Designing a minibinder against the cAMP-activated global transcriptional regulator CRP

The site on the cAMP-activated global transcriptional regulator CRP posed a problem of mixed chemistry. Its largely helical surface placed leucine, methionine and phenylalanine beside acidic and basic side chains, so a binder had to cover nonpolar patches without burying charges unpaired.

Target sequence: MQTTPSIDPTLEWFLSHCHIHKYPSKSTLIHAGEKAETLYYLIKGSVAVLVKDEDGKEMILTYLSQGDFFGEAGLFEEGQLRSAWIKAKSPCEIAEISYKKFRQLIQVNPDILMHLSAQLARRLQNTSRQVSNLAFLDVTGRIAQTLLNLAKMPEAMTHPDGMQIKITRQEIGQMVGCSRETVGRILKMLEDQHLISAHGKTIVVYGTR

Starting minibinder, 71 residues with three helices: SWEGMSPLEQALVALHMRLLRLAGAMRSGDPARIARAKRELRAVVKDYFGFTDEEADEGVENAKRHPPESY

Folding the sequences together gives this model.
């Protein structure tokens, strides 16, 4: 049985044309309002995508993890400004490439565009609109996604039934934009459906190993 | 299961696909597409997330008012 992870040759070739940078946890990689001219690829670690509401309060829209492209919106429409902040949630290794250079790579090997496009299609399937009003279904989806993202982070511990993570209900609520009490309800629902177990701040996400 | 996906991943994919389908149906304005998308979303939230009937109905109506968008 082959157990070795395969490096996609197209992706490996793409990375050889990028500038590789390391960022410590909590670094801001993209500032909203800056001109969009660079595409990023997350080699290692995780980042948070966030916006500010009209009152200046930060709201995390999603997390991105190893293997995710980001910063791509301006690639398809010139003159775009960054619409969100992107901050390192963990220490990160990031591949960076200008849009101009990336377009040249596409001309040489269009398969790299197919990799990006497949990711964007999956994101559309996974994306929920962040709203200021509490929407129970939307928050449920965001909590589920948050737990999956945390279970894939280096800090997660292996468990016989999946992956174990440590996080409080308050922290989850800050990430998804809801009260601690709403988080508690949703965690119980997920547990009742046998998707997770939750005891205190210890959560096991089943079947993620 | 879907190849390599945890039960939580499967539930989330099912949810997000139906949210996107409902948003597309709403943009189309086609009543039959909207009705089908609502039924599918309702079924997913009950089957995968254990929503009660009331929670599912509220969730579907809220999703109509606040559809997902890309970032």
């Amino acid at each position: 049985m082959q157990t070795t992870p395969s490096i996609d040759p197209t992706l490996e070739w793409f990375l050889s044309h990028c500038h590789i940078h390391k960022y410590p946890s909590k670094s801001t990689l993209i500032h909203a309002g800056e001109k969009a001219e660079t595409l990023y690829y997350l080699i290692k670690g995780s980042v948070a995508v966030l916006v500010k509401d009209e009152d200046g309060k930060e709201m995390i829209l999603t997390y991105l993890s190893q293997g995710d492209f980001f910063g791509e919106a301006g690639l398809f429409e010139e003159g775009q400004l960054r619409s969100a902040w992107i901050k390192a949630k963990s220490p990160c290794e990031i591949a960076e490439i200008s849009y101009k250079k990336f377009r040249q790579l596409i001309q040489v090997n269009p398969d790299i565009l197919m990799h990006l496009s497949a990711q964007l299609a999956r994101r559309l399937q996974n994306t929920s609109r962040q709203v200021s009003n509490l929407a129970f279904l939307d928050v449920t989806g965001r909590i589920a996604q948050t737990l999956l993202n945390l279970a894939k982070m280096p800090e997660a511990m292996t468990h016989p039934d999946g992956m174990q993570i440590k996080i409080t209900r308050q922290e989850i609520g800050q990430m998804v934009g809801c009260s601690r009490e709403t988080v508690g309800r949703i965690l119980k629902m997920l547990e009742d459906q046998h998707l997770i177990s939750a005891h205190g701040k210890t959560i096991v996400v089943y079947g993620t190993r | 299961s879907w190849e390599g996906m945890s039960p939580l991943e499967q539930a989330l994919v099912a949810l997000h696909m139906r949210l996107l389908r409902l948003a597309g149906a709403m943009r189309s304005g086609d009543p039959a597409r909207i009705a089908r998308a609502k039924r599918e979303l309702r079924a997913v939230v009950k089957d995968y997330f254990g929503f009660t009937d009331e929670e599912a109905d509220e969730g579907v109506e809220n999703a109509k008012r606040h559809p997902p968008e890309s970032y």

Nothing here was measured; every structure and outcome was computed. Each variant was made from the best design so far, the current lead. Mutated residues always belong to the binder, and their contact partners to the target.

1. S70F+Y71F altered the binder's tail, where Ser70 grazed target Thr127 and Tyr71 lay against Leu61, Thr62 and Thr127. The pair strengthened predicted binding and became the current lead. Phe70 reached Leu120, while Phe71 packed against Val49, Thr62 and Arg123, its backbone hydrogen-bonding to target Gly71 and Glu72. The reseated tail probably helped, though neither mutation was tested alone.

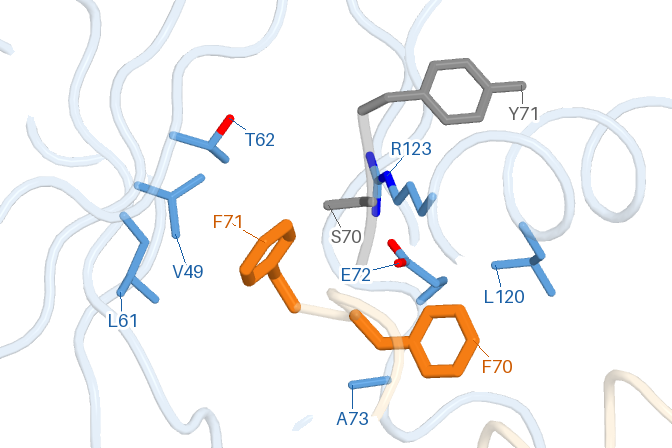
S70F+Y71F near target Val49, Thr62, Glu72, Leu120 and Arg123, with old side chains gray, new ones orange and target residues blue. In every panel, a dashed line is a polar contact in that particular model; the text goes by what most predictions agree on, which may be fewer bonds.

2. L19R replaced a first-helix leucine that lightly touched target Leu124 and Leu137. Modelled binding deteriorated versus the current lead, which was retained. No reliable pose emerged; perhaps a long cationic side chain fitted poorly between those leucines.

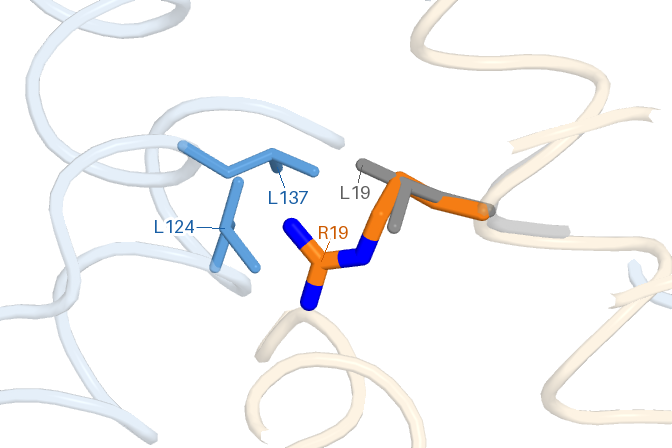
L19R beside target Leu124 and Leu137.

3. E9I+P68Y+F71V changed Glu9, which touched target Met114 and Leu148 and paired with Lys152; Pro68, which rested on Leu124; and the terminal Phe71. The variant was predicted to reduce affinity sharply and was dropped. Its placement was uncertain, leaving loss of the ring against target Val49 as only one possible cause.

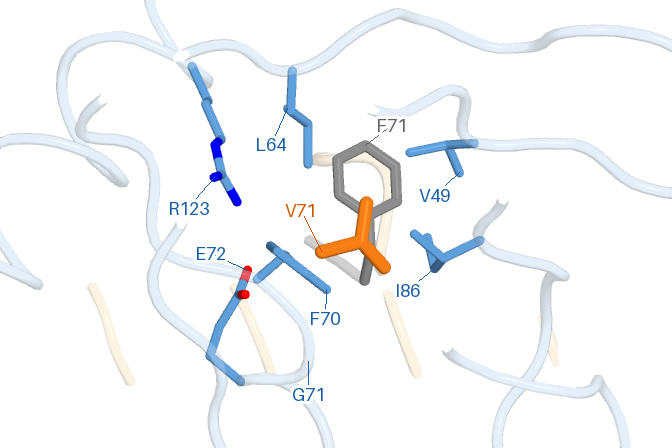
F71V near target Val49, Ile86 and Arg123.

4. E9N+L41F+G50I altered Glu9 again, along with Leu41, which contacted target Leu137, and Gly50, which brushed Met189 and Gln193. These mutations greatly weakened computed binding and were discarded. Without a dependable pose, crowding near target Leu137 or strain in the glycine loop remained guesses.

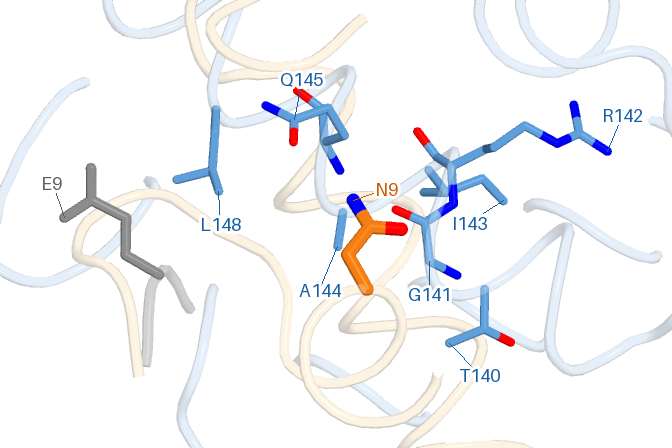
E9N near target Ala144, Gln145 and Leu148.

5. E9W+R33K+F49T+E69W replaced Glu9, Arg33 (paired with target Glu77), Phe49 (against Thr140 and Leu190) and Glu69 (skimming Thr62, Arg123 and Thr127). Predicted binding deteriorated steeply, so the current lead stood. The complex was too uncertain to assign blame, although shrinking Phe49 may have left a nonpolar patch uncovered.

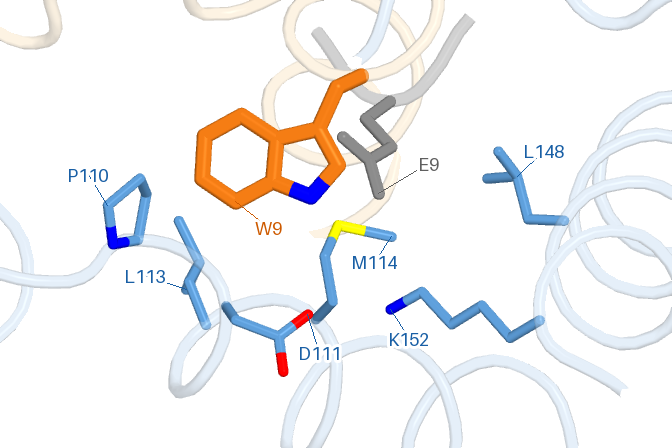
E9W near target Met114, Leu148 and Lys152.

6. G50Y+E55I+F70L+F71I changed loop Gly50, both tail phenylalanines with their contacts around target Leu120 and Val49, and Glu55, which touched Phe136 and paired with Arg185. Expected affinity fell far below the current lead's, and the variant was set aside. No pose could be trusted; losing a salt bridge and both rings together was plausibly costly.

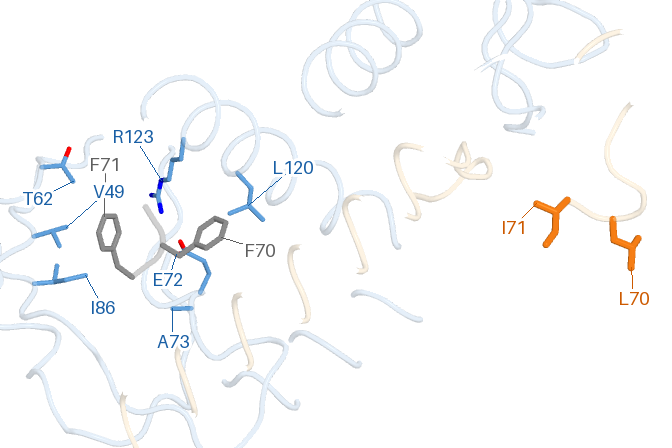
F70L+F71I near target Val49, Thr62, Leu120 and Arg123.

7. L12V+L15I+L20F exchanged first-helix leucines: Leu12 against target Gly141 and Gln145, Leu15 against Leu137, and Leu20 against Glu72, Ala73 and Phe76. The set severely weakened predicted binding and was not kept. No clear pose resulted. Valine and isoleucine branch close to the backbone and suit helices less well than leucine, which may have contributed.

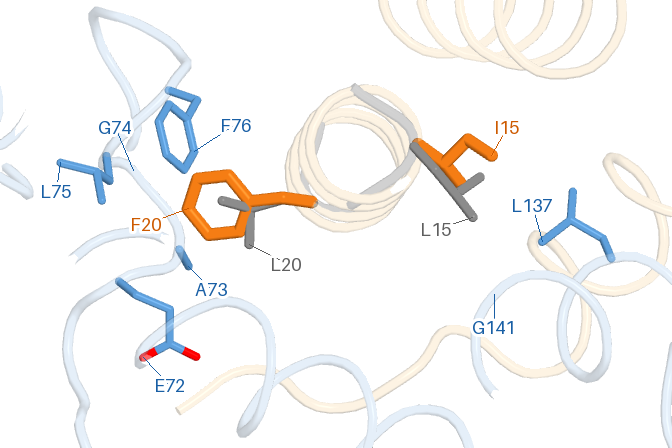
L15I+L20F near target Glu72, Ala73, Phe76 and Leu137.

8. G50L+F51L+N62M+P67S replaced Gly50, Phe51 (against target Phe136, Leu137, Thr140 and Met189), Asn62 (on Ala135) and Pro67 (grazing Thr127). Computed binding deteriorated greatly, leaving the current lead in place. The binder could not be positioned reliably. Every variant lacking Gly50 fared badly, suggesting that the loop needed glycine's flexibility, but each carried other mutations.

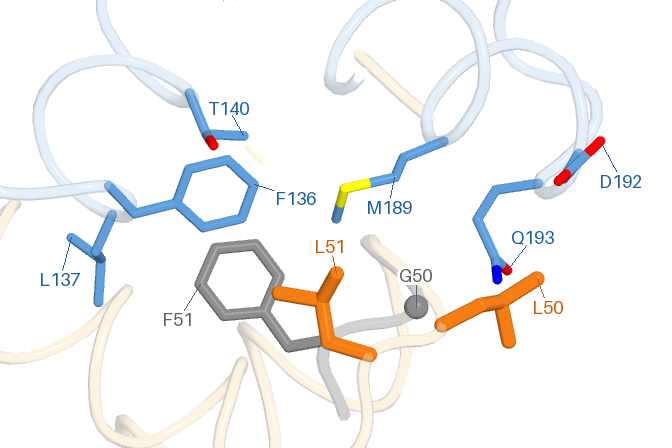
G50L+F51L near target Phe136, Leu137, Thr140 and Met189.

9. E9A alone trimmed the glutamate that touched target Met114 and Leu148 and paired with Lys152. It was predicted to enhance affinity and was carried forward. Ala9 kept the Leu148 contact, while binder Leu8, Leu20 and Arg33 gained contacts with target Leu147, Leu120 and Gln80, respectively. A small, helix-favoring residue apparently let the helix settle, outweighing the lost salt bridge.

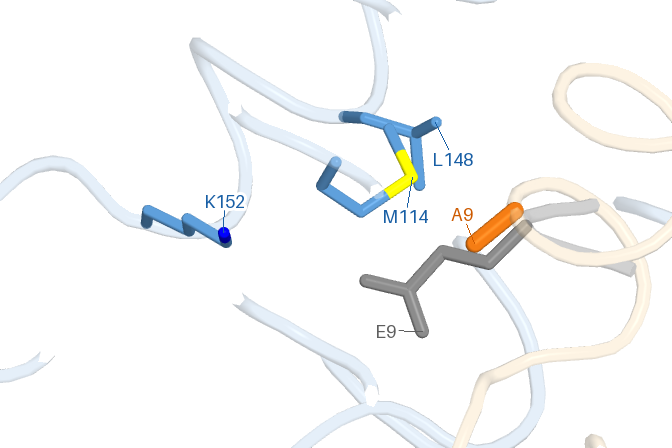
E9A beside target Met114, Leu148 and Lys152.

10. E3S+P68I changed Glu3, which had no lasting partner, and Pro68, on target Leu124. The pair left predicted binding about as it was and was not adopted. Ser3 brushed Pro110 and Ile68 spanned Leu120 and Leu124, but binder Ser6 lost target Gly207, so gains and losses may have cancelled.

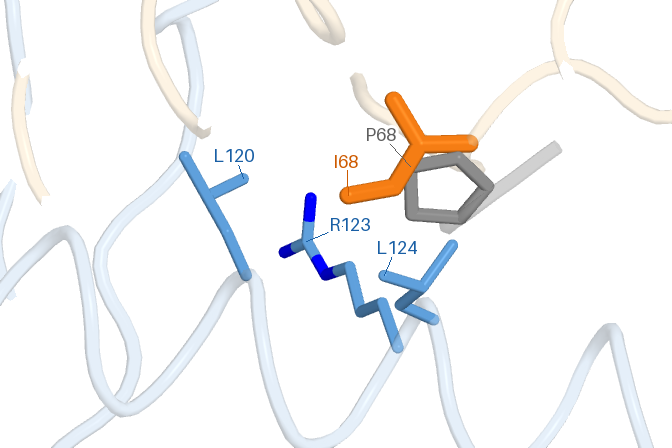
P68I beside target Leu120, Arg123 and Leu124.

11. L19E+G24I+P68I+F70S replaced Leu19 (on target Leu137), Gly24 (without a stable contact), Pro68 (on Leu124) and Phe70 (by then on Glu72 and Ala73). Modelled binding improved over the current lead, and all four were kept. Ile24 reached Ala73, Ile68 covered Leu120 and Leu124, and the restored Ser70 hydrogen-bonded to Glu72. Binder Asn62 also gained a hydrogen bond to target Asp138. Together these presumably offset contacts lost elsewhere and the placement of Glu19 near that same negative aspartate.

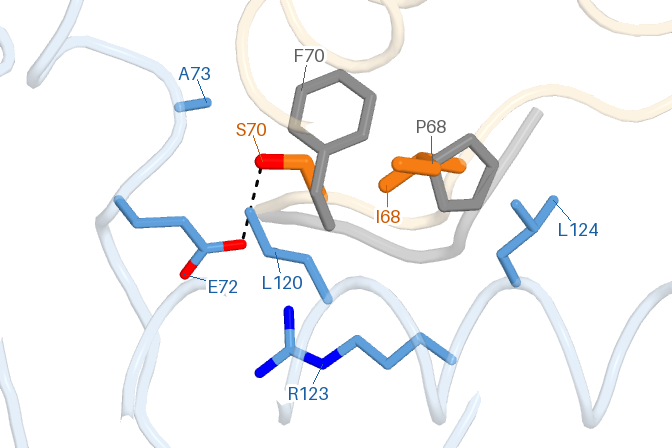
P68I+F70S near target Glu72, Ala73, Leu120 and Leu124.

12. E3S+V13A+K38E altered Val13, against target Leu113 and Met114, and two residues lacking persistent contacts. The variant was predicted to enhance affinity and became the current lead. Ala13 only skimmed Met114 and Ser117, yet binder His16, Met17 and Ile24 gained packing against target Leu120, Leu116 and Gln80, respectively. Less bulk may have eased the helix closer, although Ser3 and Glu38, still out of contact, could have acted indirectly.

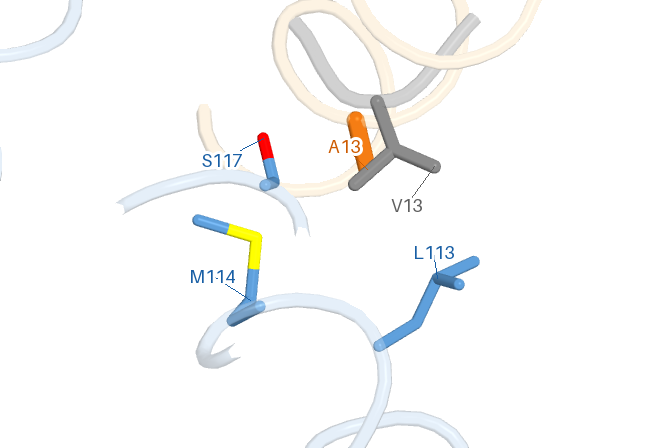
V13A beside target Leu113, Met114 and Ser117.

13. Y48V shortened a second-helix tyrosine at the fringe of target Gln193 and Leu195. It left computed binding essentially unchanged and was not retained. Val48 made the same glancing contacts, suggesting that the ring contributed little.

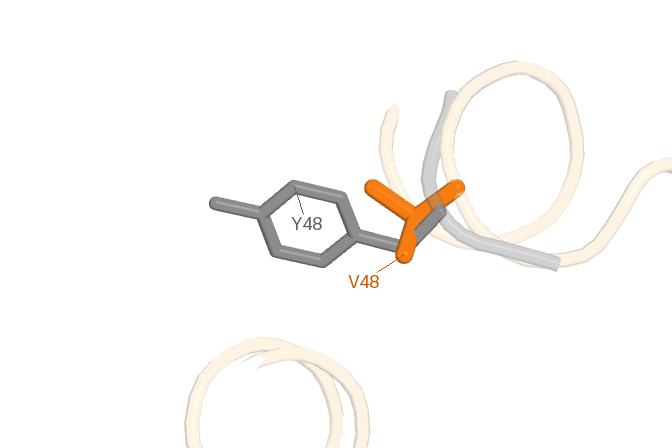
Y48V, with no target residue close enough to be drawn.

14. H16I replaced a histidine that hydrogen-bonded to the side chain and backbone of target Ser117 and lay against Leu120 and Ala121. Predicted binding deteriorated, so histidine stayed. Ile16 touched the same residues, but its side chain could not hydrogen-bond, and binder Met17 and Leu20 lost contacts. Nonpolar bulk seemed a poor substitute for a matched polar group.

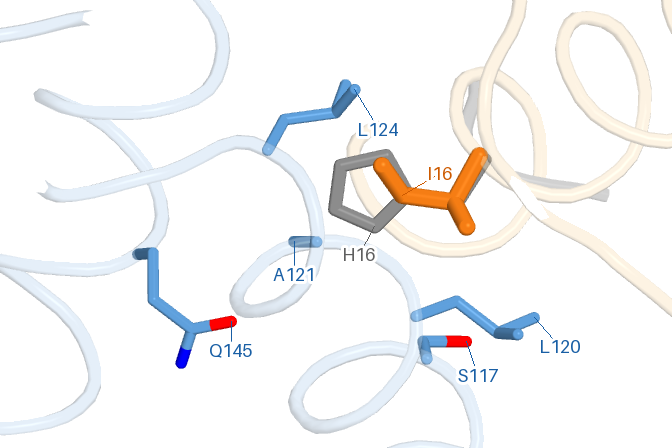
H16I beside target Ser117, Leu120 and Ala121.

15. L12I+I24P changed Leu12, against target Gly141, Ala144 and Gln145, and Ile24, against Ala73 and Gln80. The pair was predicted to reduce affinity greatly and was rejected. Ile12 now met Met114, Ala144 and Leu148, Pro24 scarcely reached Ala73, and binder Leu8 and Met17 lost packing. Proline, lacking a backbone NH, may have distorted the helix, though altered branching at position 12 could also have mattered.

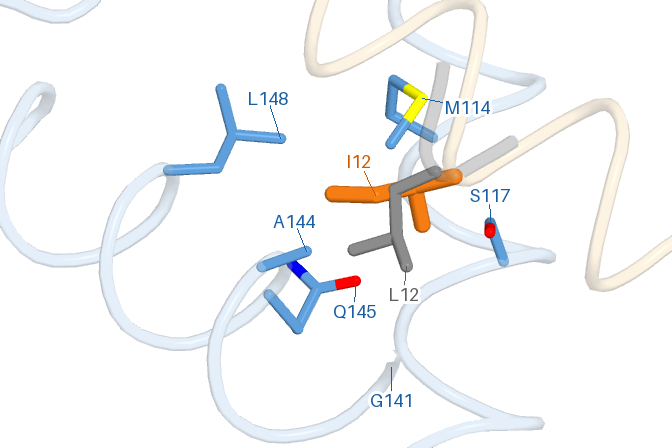
L12I near target Met114, Gly141, Ala144, Gln145 and Leu148.

16. I68R+E69G altered Ile68, on target Leu120 and Leu124, and Glu69, whose backbone hydrogen-bonded to Arg123. The pair weakened modelled binding and was dropped. Arg68 found no stable partner, Gly69 merely brushed Thr127, and the pose shifted, separating binder Met5 and Ala9 from target Met114. A charged, more flexible segment probably gripped the leucine patch less well.

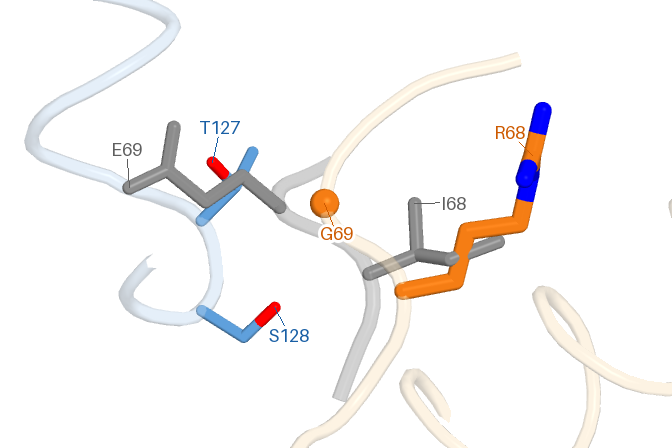
I68R+E69G near target Thr127 and Ser128.

17. A11Q+I24M replaced Ala11, which just reached target Leu195, and Ile24, on Ala73 and Gln80. Predicted binding deteriorated sharply versus the current lead, which stood. Gln11 packed against Leu195, Met24 kept only Ala73, and binder Met17 and Leu20 lost target Leu116 and Leu120, respectively. These modest changes did not fully explain so large a drop.

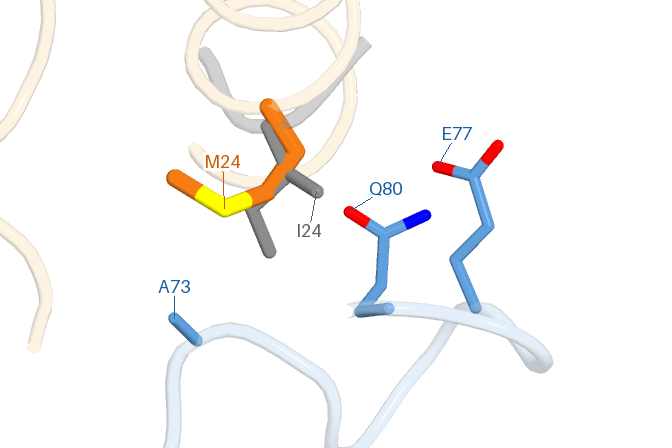
I24M near target Ala73, Glu77 and Gln80.

18. M17Y exchanged a methionine nestled among target Phe76, Leu113, Leu116 and Ser117. Compared with the current lead, it was predicted to reduce affinity and was not kept. Tyr17 retained only Phe76, although binder Arg33 regained a salt bridge with target Glu77. The rigid ring probably could not follow a recess that suited flexible methionine.

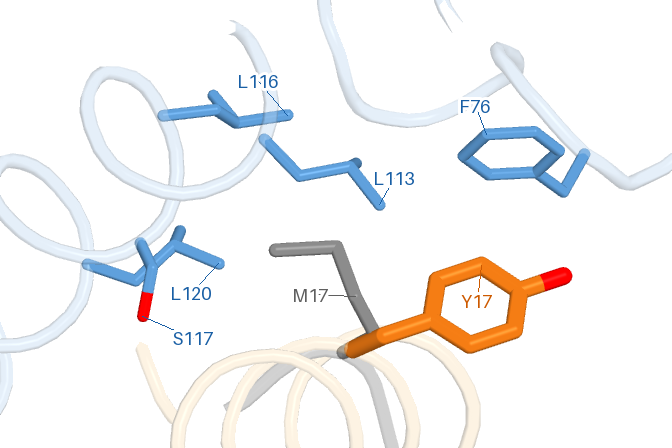
M17Y near target Phe76, Leu113, Leu116 and Ser117.

The best design overall was variant 12, carrying E3S+E9A+V13A+L19E+G24I+K38E+P68I+Y71F relative to the start. Its predicted binding was far better than the starting design's, and its interface was modelled with confidence.

Final sequence: SWSGMSPLAQALAALHMRELRLAIAMRSGDPARIARAERELRAVVKDYFGFTDEEADEGVENAKRHPIESF

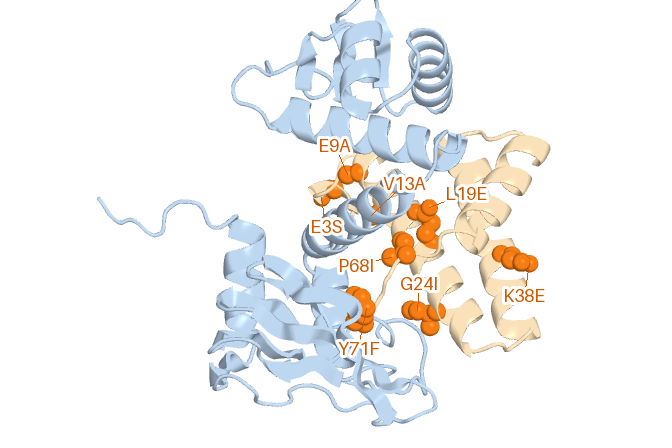
The final complex, with the target pale blue, the binder pale orange and side chains that differ from the start as orange spheres.

The predictions favored a closely fitted first helix. Binder Leu8, Leu12, Leu15 and Leu20 supplied nonpolar packing, His16 hydrogen-bonded to target Ser117, flexible Met17 reached between target Phe76 and Leu116, and Ile24 covered target Ala73 and Gln80. Small alanine was preferred at binder position 9 and, less certainly, at 13.

Elsewhere, the favored design kept aromatic Phe49 and Phe51 around target Thr140, and acidic Glu55 opposite target Arg185. Its tail set nonpolar Ile68 on target Leu120 and Leu124, Ser70 in a hydrogen bond with target Glu72, and the Phe71 ring against target Val49. Support for these positions came only from combined mutations and modelled contacts.

The predictions disfavored isoleucine at binder position 16, tyrosine at 17 and arginine at 19. More tentatively, they argued against branched replacements for Leu12, proline or methionine at 24, replacing Gly50, arginine at 68, and shrinking the rings at 49, 51 and 71.